# A helical minibinder against a gamma-glutamylcyclotransferase AIG2-like domain

A tryptophan on a loop is the landmark of this binding site, offering a broad aromatic ring next to strands that carry both hydrophobic and acidic side chains. The target is a gamma-glutamylcyclotransferase AIG2-like domain-containing protein from an Acidimicrobiaceae bacterium, and the binder is a helical protein of 92 residues. Every structure here is computed, and every verdict on binding comes from a predicted interface score rather than a measurement.

Target sequence: MEALAVYGTLAPGEKNHWVLSRIGGEWCTGTVRGYTFEITWGAAEGYEGFVADESGGLVQVAVLRSSQLANRWREIDDFEGAGYERRSVDVTLGSGAVVAAQIYVALTDS

Starting binder: SMTLREAVKEFVEVLQKFNLSEEDKEELMKLIVKTIQRLVKKGLSEAQKIAVFVSLRDMFDEFVENGLNNLSIKEIIKLIENKVDEVIKEHQ

A model of the two together, with the target as the first chain:
């Protein structure tokens, strides 16, 4: 069983959720520590990202838990593109349970 | 009070007043992300991280107000890096 945490346009009700909507599984909500940010150049498409920080605030995430994710990571990675990478984070669910999930974070290369 | 997200957004809004190519915008996006990550790694507080981006916004807004909004991408990057390096040095 794998998990994906989303904070942006892939979340339920957001414009790009269609990328994930065909993946069977269970959606719930949770939190991760860190910051979201948006880098928008005018009215056009912007860049939205996340930076993890254990001393940071709580960022609300939607969590997809699904056995189907194992076969879909390449497809999701391709949609997110070169500006993002996946990393494991601990998500605190509404129940208080902590689960490991993949989250897309901003890619930096010098 | 202002969030880090809001501070970054306001800084980017000022940068849009400069003549930036699409390649320049991508380079600045990466630098902004790298800056946030450096500030996290160095243990700066949320308020200190916000202050960095507010200071950057104010510095570049002053350039625009003085008619200096034709800086090259290299000059812009250097100004950002120098400010960030200074703050990190003072934090240690």
């Amino acid at each position: 069983m794998e998990a994906l945490a989303v904070y942006g346009t892939l979340a339920p009700g957001e414009k790009n959720h269609w990328v994930l909507s065909r993946i069977g599984g269970e959606w719930c909500t949770g939190t991760v520590r860190g910051y979201t940010f948006e880098i928008t150049w005018g009215a056009a498409e912007g860049y939205e990202g996340f930076v993890a920080d254990e001393s940071g605030g709580l960022v609300q995430v939607a969590v997809l838990r699904s056995s189907q994710l194992a076969n879909r990571w390449r497809e999701i990675d391709d949609f997110e593109g070169a500006g993002y990478e996946r990393r494991s984070v601990d998500v605190t669910l509404g129940s208080g349970a902590v689960v490991a999930a993949q989250i897309y974070v901003a890619l930096t290369d010098s | 009070s202002m969030t880090l997200r809001e501070a970054v957004k306001e800084f980017v809004e000022v940068l849009q007043k400069f003549n930036l190519s699409e390649e320049d915008k991508e380079e600045l996006m990466k630098l902004i992300v790298k800056t946030i990550q450096r500030l996290v790694k160095k243990g700066l507080s949320e308020a200190q991280k916000i202050a960095v981006f507010v200071s950057l916004r104010d510095m570049f807004d002053e350039f625009v107000e003085n008619g200096l909004n034709n800086l090259s991408i290299k000059e812009i990057i250097k100004l950002i890096e120098n400010k960030v390096d200074e703050v990190i040095k003072e934090h240690q």

The binder's first two helices and the loop between them surround the tryptophan, target W41. Helix 2 continues across target I39, Y47, F37 and V51, and helix 3 reaches target Y35. Each candidate carries substitutions in the binder and is compared with the reference, the best design up to that point.

## The W41 loop and the surface around Y47

The first candidate is Q16E. Binder Q16 lies against target W41 and hydrogen-bonds to the backbone of T40. Computed binding stays about level. The glutamate keeps the ring contact and bonds to the backbone of target G42 instead, so one polar link may simply replace another. The starting design remains the reference.

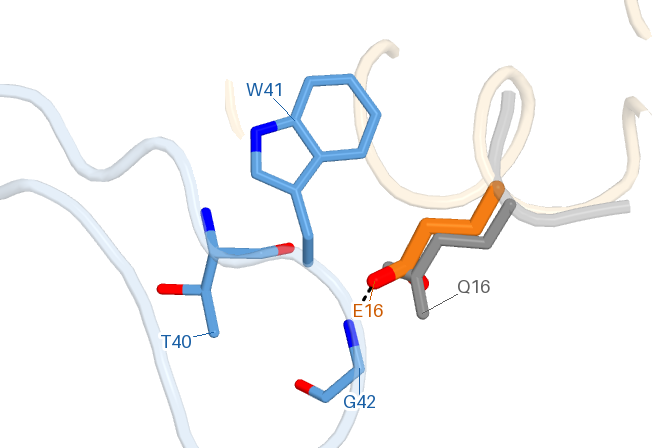
Q16E beside target T40, W41 and G42, with the old side chain in gray, the new one in orange and the target's residues in blue. The close-ups each come from a single predicted structure, whose polar contacts are dashed; a bond that most other predictions lack is treated as absent in the text.

L15F enlarges a helix 1 leucine that also touches target W41. The predicted effect is neutral, and the substitution is not kept. Phenylalanine still meets the tryptophan, but binder Q16 loses its bond to target T40 and binder L20 leaves the ring, which may cancel any benefit of the added bulk.

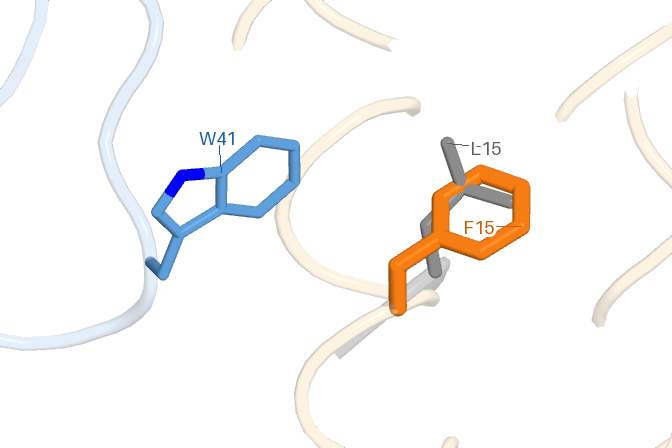
L15F next to target W41.

In helix 2, M29Y replaces a methionine resting on target I39 and Y47. This candidate is expected to bind about as well as the reference, which stands. The tyrosine additionally reaches target F37 and A106 and hydrogen-bonds to the backbone of E48, while binder V33 loses A106. A wider spread of contacts does not by itself improve the prediction.

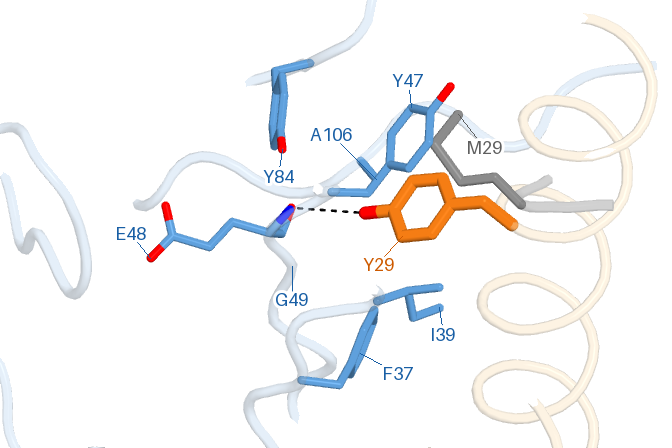
M29Y among target F37, I39, Y47, E48 and A106.

L20F alters the binder's loop, where leucine leans on target W41. The score hardly moves, and leucine stays. The phenylalanine only grazes the tryptophan, so the larger ring apparently finds no useful way to stack there.

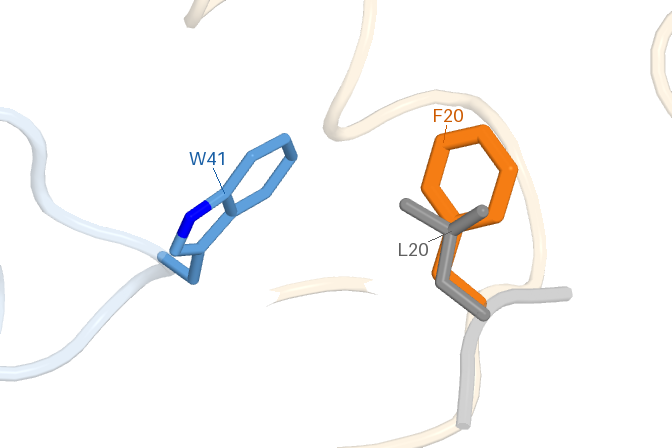
L20F near target W41.

M29K puts a charged side chain in place of the methionine on target I39 and Y47. Computed binding goes up, and this candidate becomes the reference. Lysine touches the same residues, so the contacts do not explain the gain. Its hydrocarbon stem may serve for packing while its positive tip suits a target surface rich in acids.

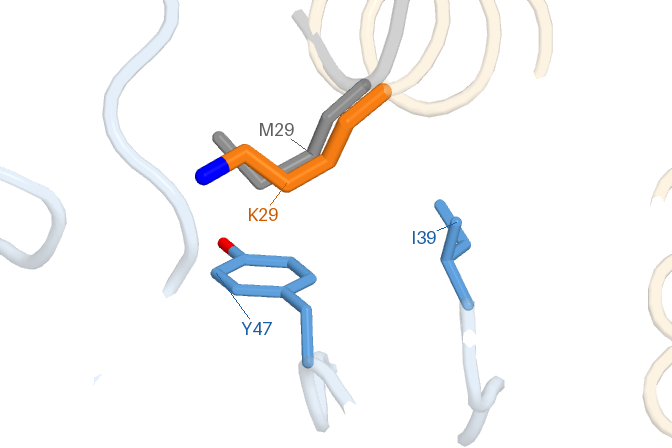
M29K against target I39 and Y47.

## The strand around F37 and the adjoining loop

R5K exchanges one positive residue for another in helix 1. In the reference, binder R5 hydrogen-bonds to target T36, lies along T36 and F37, and forms salt bridges with E38 and E48. The substitution is predicted to destabilize the complex and is dropped. Lysine merely brushes T36, F37 and E38. Charge alone seems insufficient: arginine's longer reach and flat guanidinium group can engage several partners at once.

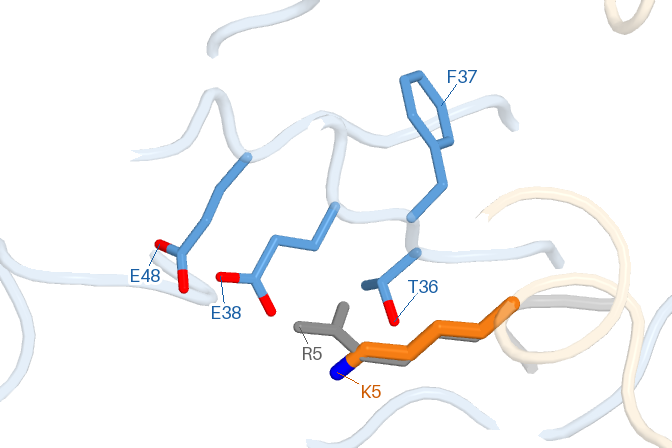
R5K with target T36, F37, E38 and E48.

Q16E is now applied to the K29 reference, where binder Q16 touches target W41 and bonds to the backbone of both T40 and G42. This time the predicted effect is negative, and glutamine stays. Glutamate holds W41 and G42 but loses T40, and binder R5 no longer packs against target T36. An amide can both donate and accept hydrogen bonds, whereas a carboxylate only accepts. What was an even exchange in the starting design is plausibly a net loss here.

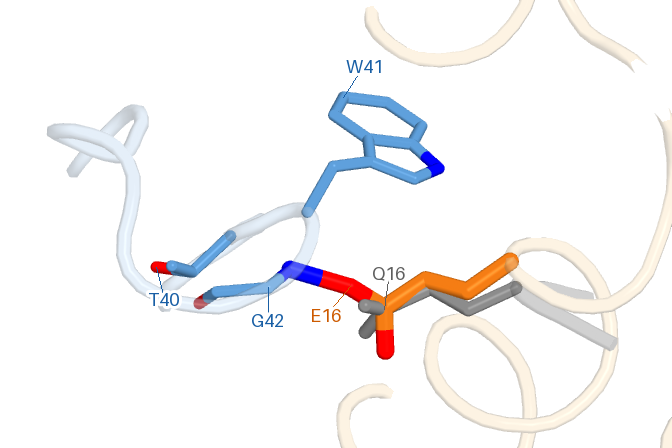
Q16E alongside target T40, W41 and G42.

Q16E+I36V combines that change at the W41 loop with the shortening of a helix 2 isoleucine seated on target F37 and V51. Computed binding falls steeply, leaving the reference in place. E16 again lacks the T40 bond, while V36 keeps both of its partners. Since Q16E alone costs less, suspicion falls on the valine.

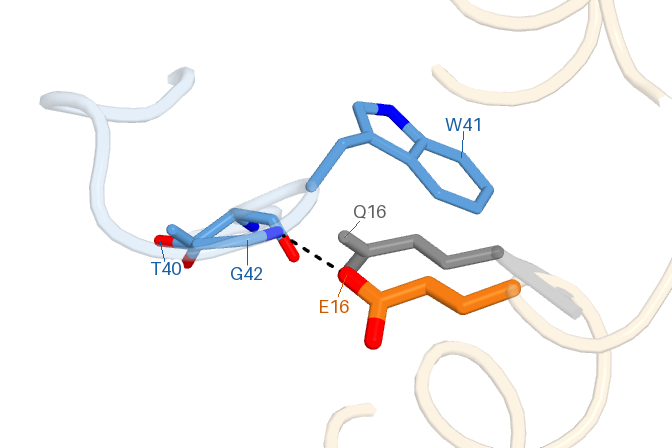
The Q16E substitution of this candidate, with target T40, W41 and G42.

R5K+I36V pairs the same shortening over target F37 and V51 with replacement of the arginine that links T36, E38 and E48. The candidate is expected to be a much weaker binder and is set aside. K5 retains only F37. Binder L4 and V8 also come to touch that ring as V33 leaves it, and Q16 loses its bond to target G42. The decline exceeds that of R5K alone, again implicating position 36.

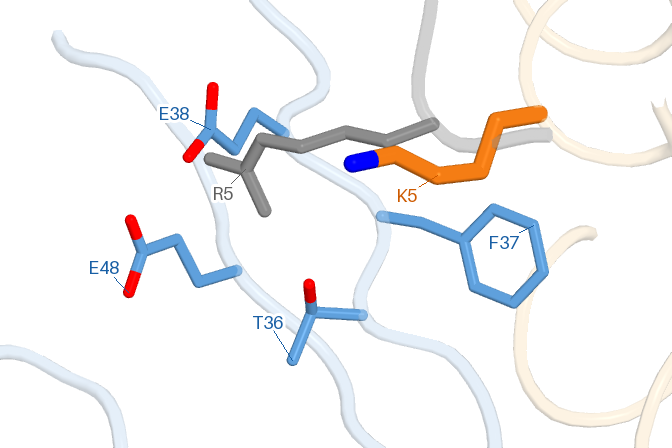
The R5K substitution of this candidate, with target T36, F37, E38 and E48.

I36V alone takes a single methylene group from the side chain covering target F37 and V51. It is far inferior by the score, so isoleucine is retained. Valine still touches both residues, and the only contact lost is the packing of binder R5 against target T36. The likely cause is a looser hydrophobic fit, which a tally of neighbours would miss. This substitution is enough to account for the large declines of both preceding pairs.

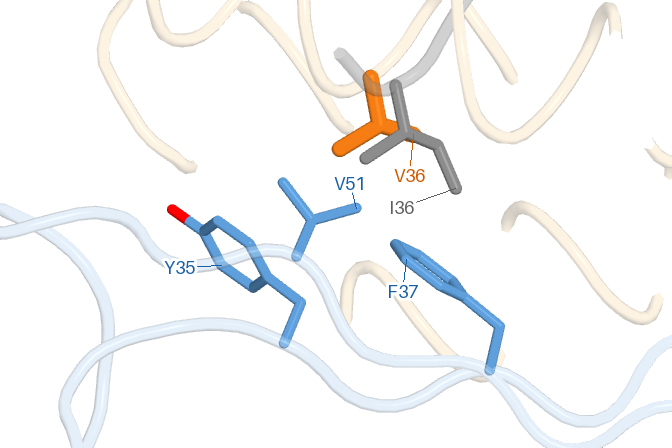
I36V facing target Y35, F37 and V51.

L15Y+Q16T changes adjacent binder residues that both touch target W41, the glutamine also bonding to T40 and G42. Computed binding goes down, and neither is adopted. Y15 stays on the tryptophan, binder L20 comes off it, and T16 makes only glancing contact with G42. Threonine is probably too short to bridge the loop's backbone, although the tyrosine may share the blame.

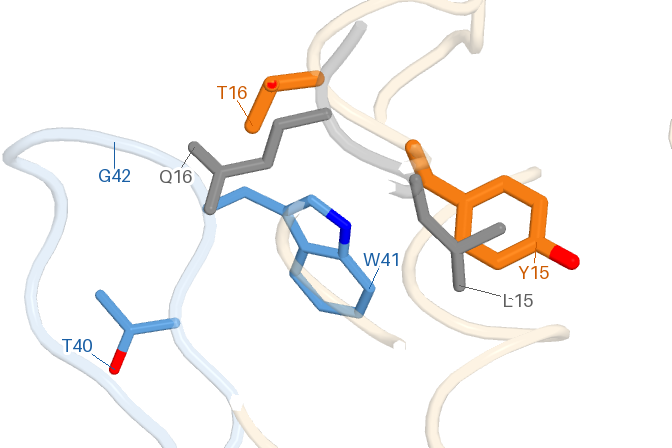
L15Y+Q16T beside target T40, W41 and G42.

R5K+Q37V replaces the arginine bridging target E38 and E48 together with a helix 2 glutamine that touches target V51. The pair is predicted to destabilize the complex, and the reference holds. K5 contacts T36 and F37 without the hydrogen bond or salt bridges. Binder V37 meets target V51 and T108, and binder V40 gains Y35 and V51. R5K is unfavorable by itself, so the valine's own effect remains uncertain.

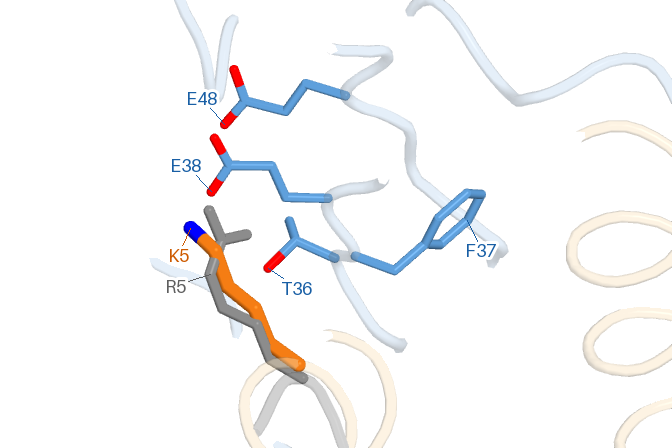
The R5K half of this pair, with target T36, F37, E38 and E48.

## Y35, the flank of helix 2 and the rim of W41

S21T+K49M alters a binder loop serine with no steady target contact and a helix 3 lysine that touches target Y35, hydrogen-bonds to it and forms a salt bridge with D53. This candidate is expected to be a stronger binder, and it becomes the reference with both substitutions. T21 likewise stays clear of the target. M49 keeps only the packing against Y35, while binder V40 gains Y35 and V51, and binder Q37 leaves V51. A continuous hydrophobic patch may be worth more here than polar links that compete with water, but an indirect contribution from T21 cannot be excluded.

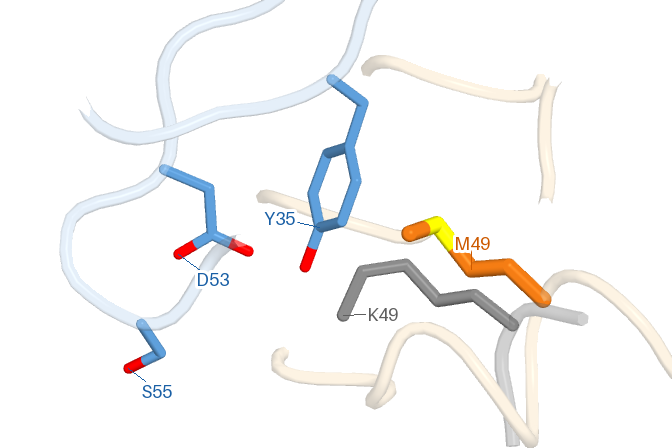
K49M near target Y35, D53 and S55.

K29L+K30R changes neighbouring binder lysines, the first lying on target I39 and Y47 and the second forming a salt bridge with D109. The predicted effect is negative, so both lysines stay. L29 keeps the same partners, and R30 touches D109 without the salt bridge. Either the lost ion pair or the missing charge at position 29 could be responsible. The latter would agree with lysine's earlier advantage over methionine.

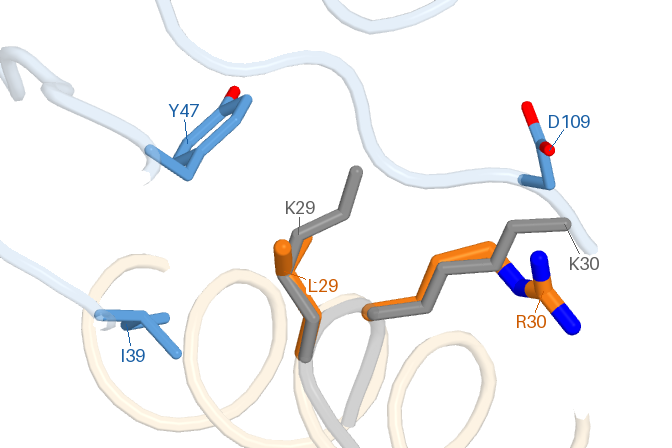
K29L+K30R with target I39, Y47 and D109.

I36S+E46T places small hydroxyl-bearing residues where binder I36 covers target F37 and V51 and binder E46 touches Y35. Computed binding drops sharply, and the candidate is discarded. The prediction settles on no reliable arrangement of the complex, so new contacts cannot be described. Given the result with valine, serine at position 36 is the likelier cause, though E46T is not tested separately.

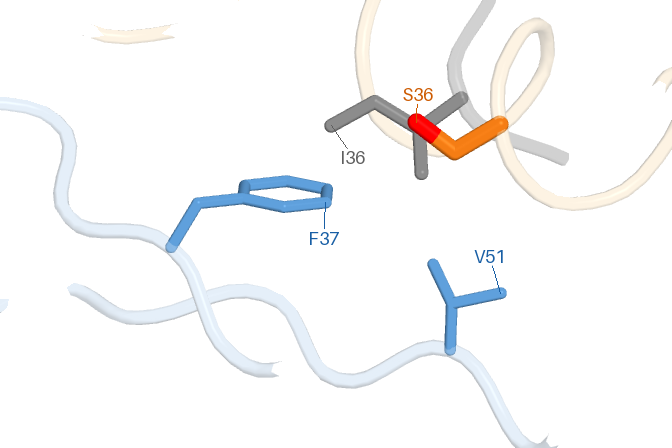
I36S with target F37 and V51.

K25V+Q37A shortens two helix 2 residues. Binder K25 lies against target W41, and in the present reference binder Q37 hydrogen-bonds to the backbone of target A106. The candidate is much inferior by the score and goes no further. V25 still touches W41, but A37 loses the bond and scarcely reaches T108. Binder L20 leaves the tryptophan, and binder K29 shifts toward it from Y47. Either shortening could contribute to the decline.

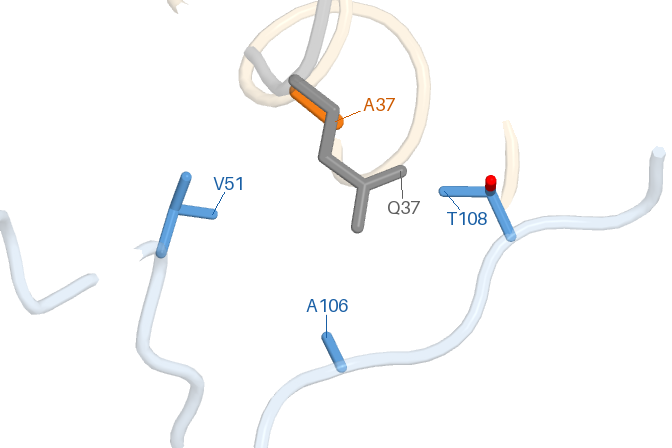
The Q37A half of this pair, with target V51, A106 and T108.

K25N changes only the lysine beside target W41. It is predicted to destabilize the complex markedly, and lysine is kept. Asparagine remains in contact with the ring, but binder L20 again loses it. As with valine, the replacement is short and uncharged. Lysine's long stem may help complete the enclosure of W41, and its charge may favor the aromatic ring or the acidic surroundings.

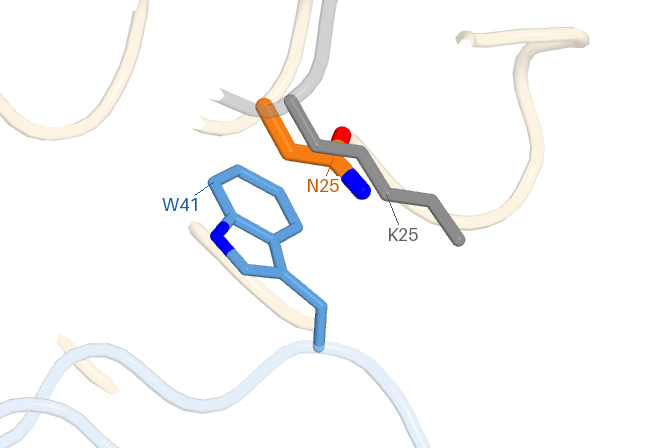
K25N against target W41.

K34R+M49K replaces a binder lysine touching target T108 and the methionine resting on Y35. Computed binding goes down by a wide margin, and the reference is unchanged. R34 keeps T108. K49 recovers the hydrogen bond to Y35 and the salt bridge with D53, yet binder V40 loses Y35 and V51. This mirrors the earlier gain and supports a hydrophobic residue at position 49, although the share due to K34R is unknown.

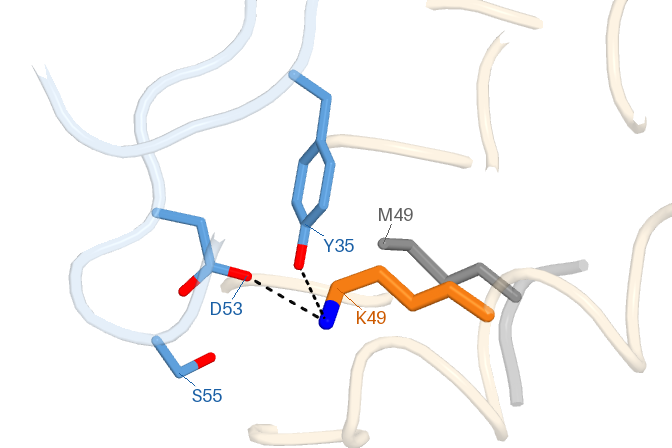
M49K near target Y35, D53 and S55.

## The interface as a whole

The best design carries S21T+M29K+K49M. It is expected to be a much stronger binder than the starting design, and its interface is predicted with confidence.

Final binder: SMTLREAVKEFVEVLQKFNLTEEDKEELKKLIVKTIQRLVKKGLSEAQMIAVFVSLRDMFDEFVENGLNNLSIKEIIKLIENKVDEVIKEHQ

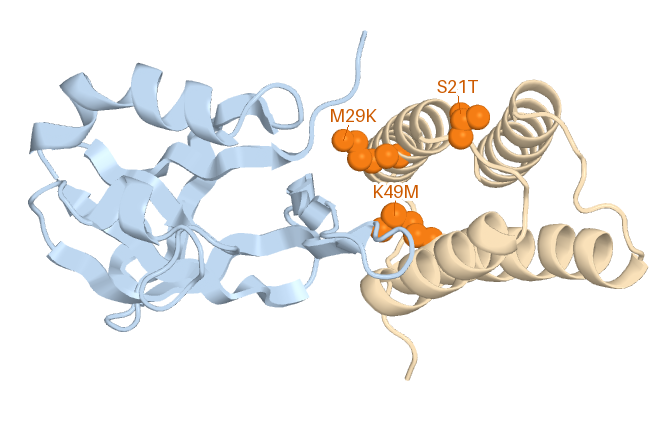
The final complex, with the target in pale blue, the binder in pale orange and the side chains that differ from the start as orange spheres.

The predictions favor a well-filled hydrophobic contact over target F37 and V51, supplied by isoleucine at binder position 36, where even valine is costly. Around target W41 they favor the long lysine at binder position 25 and a glutamine at 16 that bonds to the loop's backbone. Leucines suffice at binder positions 15 and 20, where phenylalanine brings no computed gain.

Along the target's acidic edges, the favored binder residues are arginine at 5, reaching E38 and E48, and probably lysine at 30, facing D109. Lysine is also preferred at binder position 29, over target I39 and Y47. Beside target Y35 the predictions lean toward methionine at binder position 49, with binder V40 close by, though that evidence comes only from paired substitutions.

The changes to avoid are shortening binder positions 25 or 36, replacing R5 with lysine, and giving up the amide at 16. Extra aromatic bulk and additional polar contacts do not reliably raise predicted binding to this target.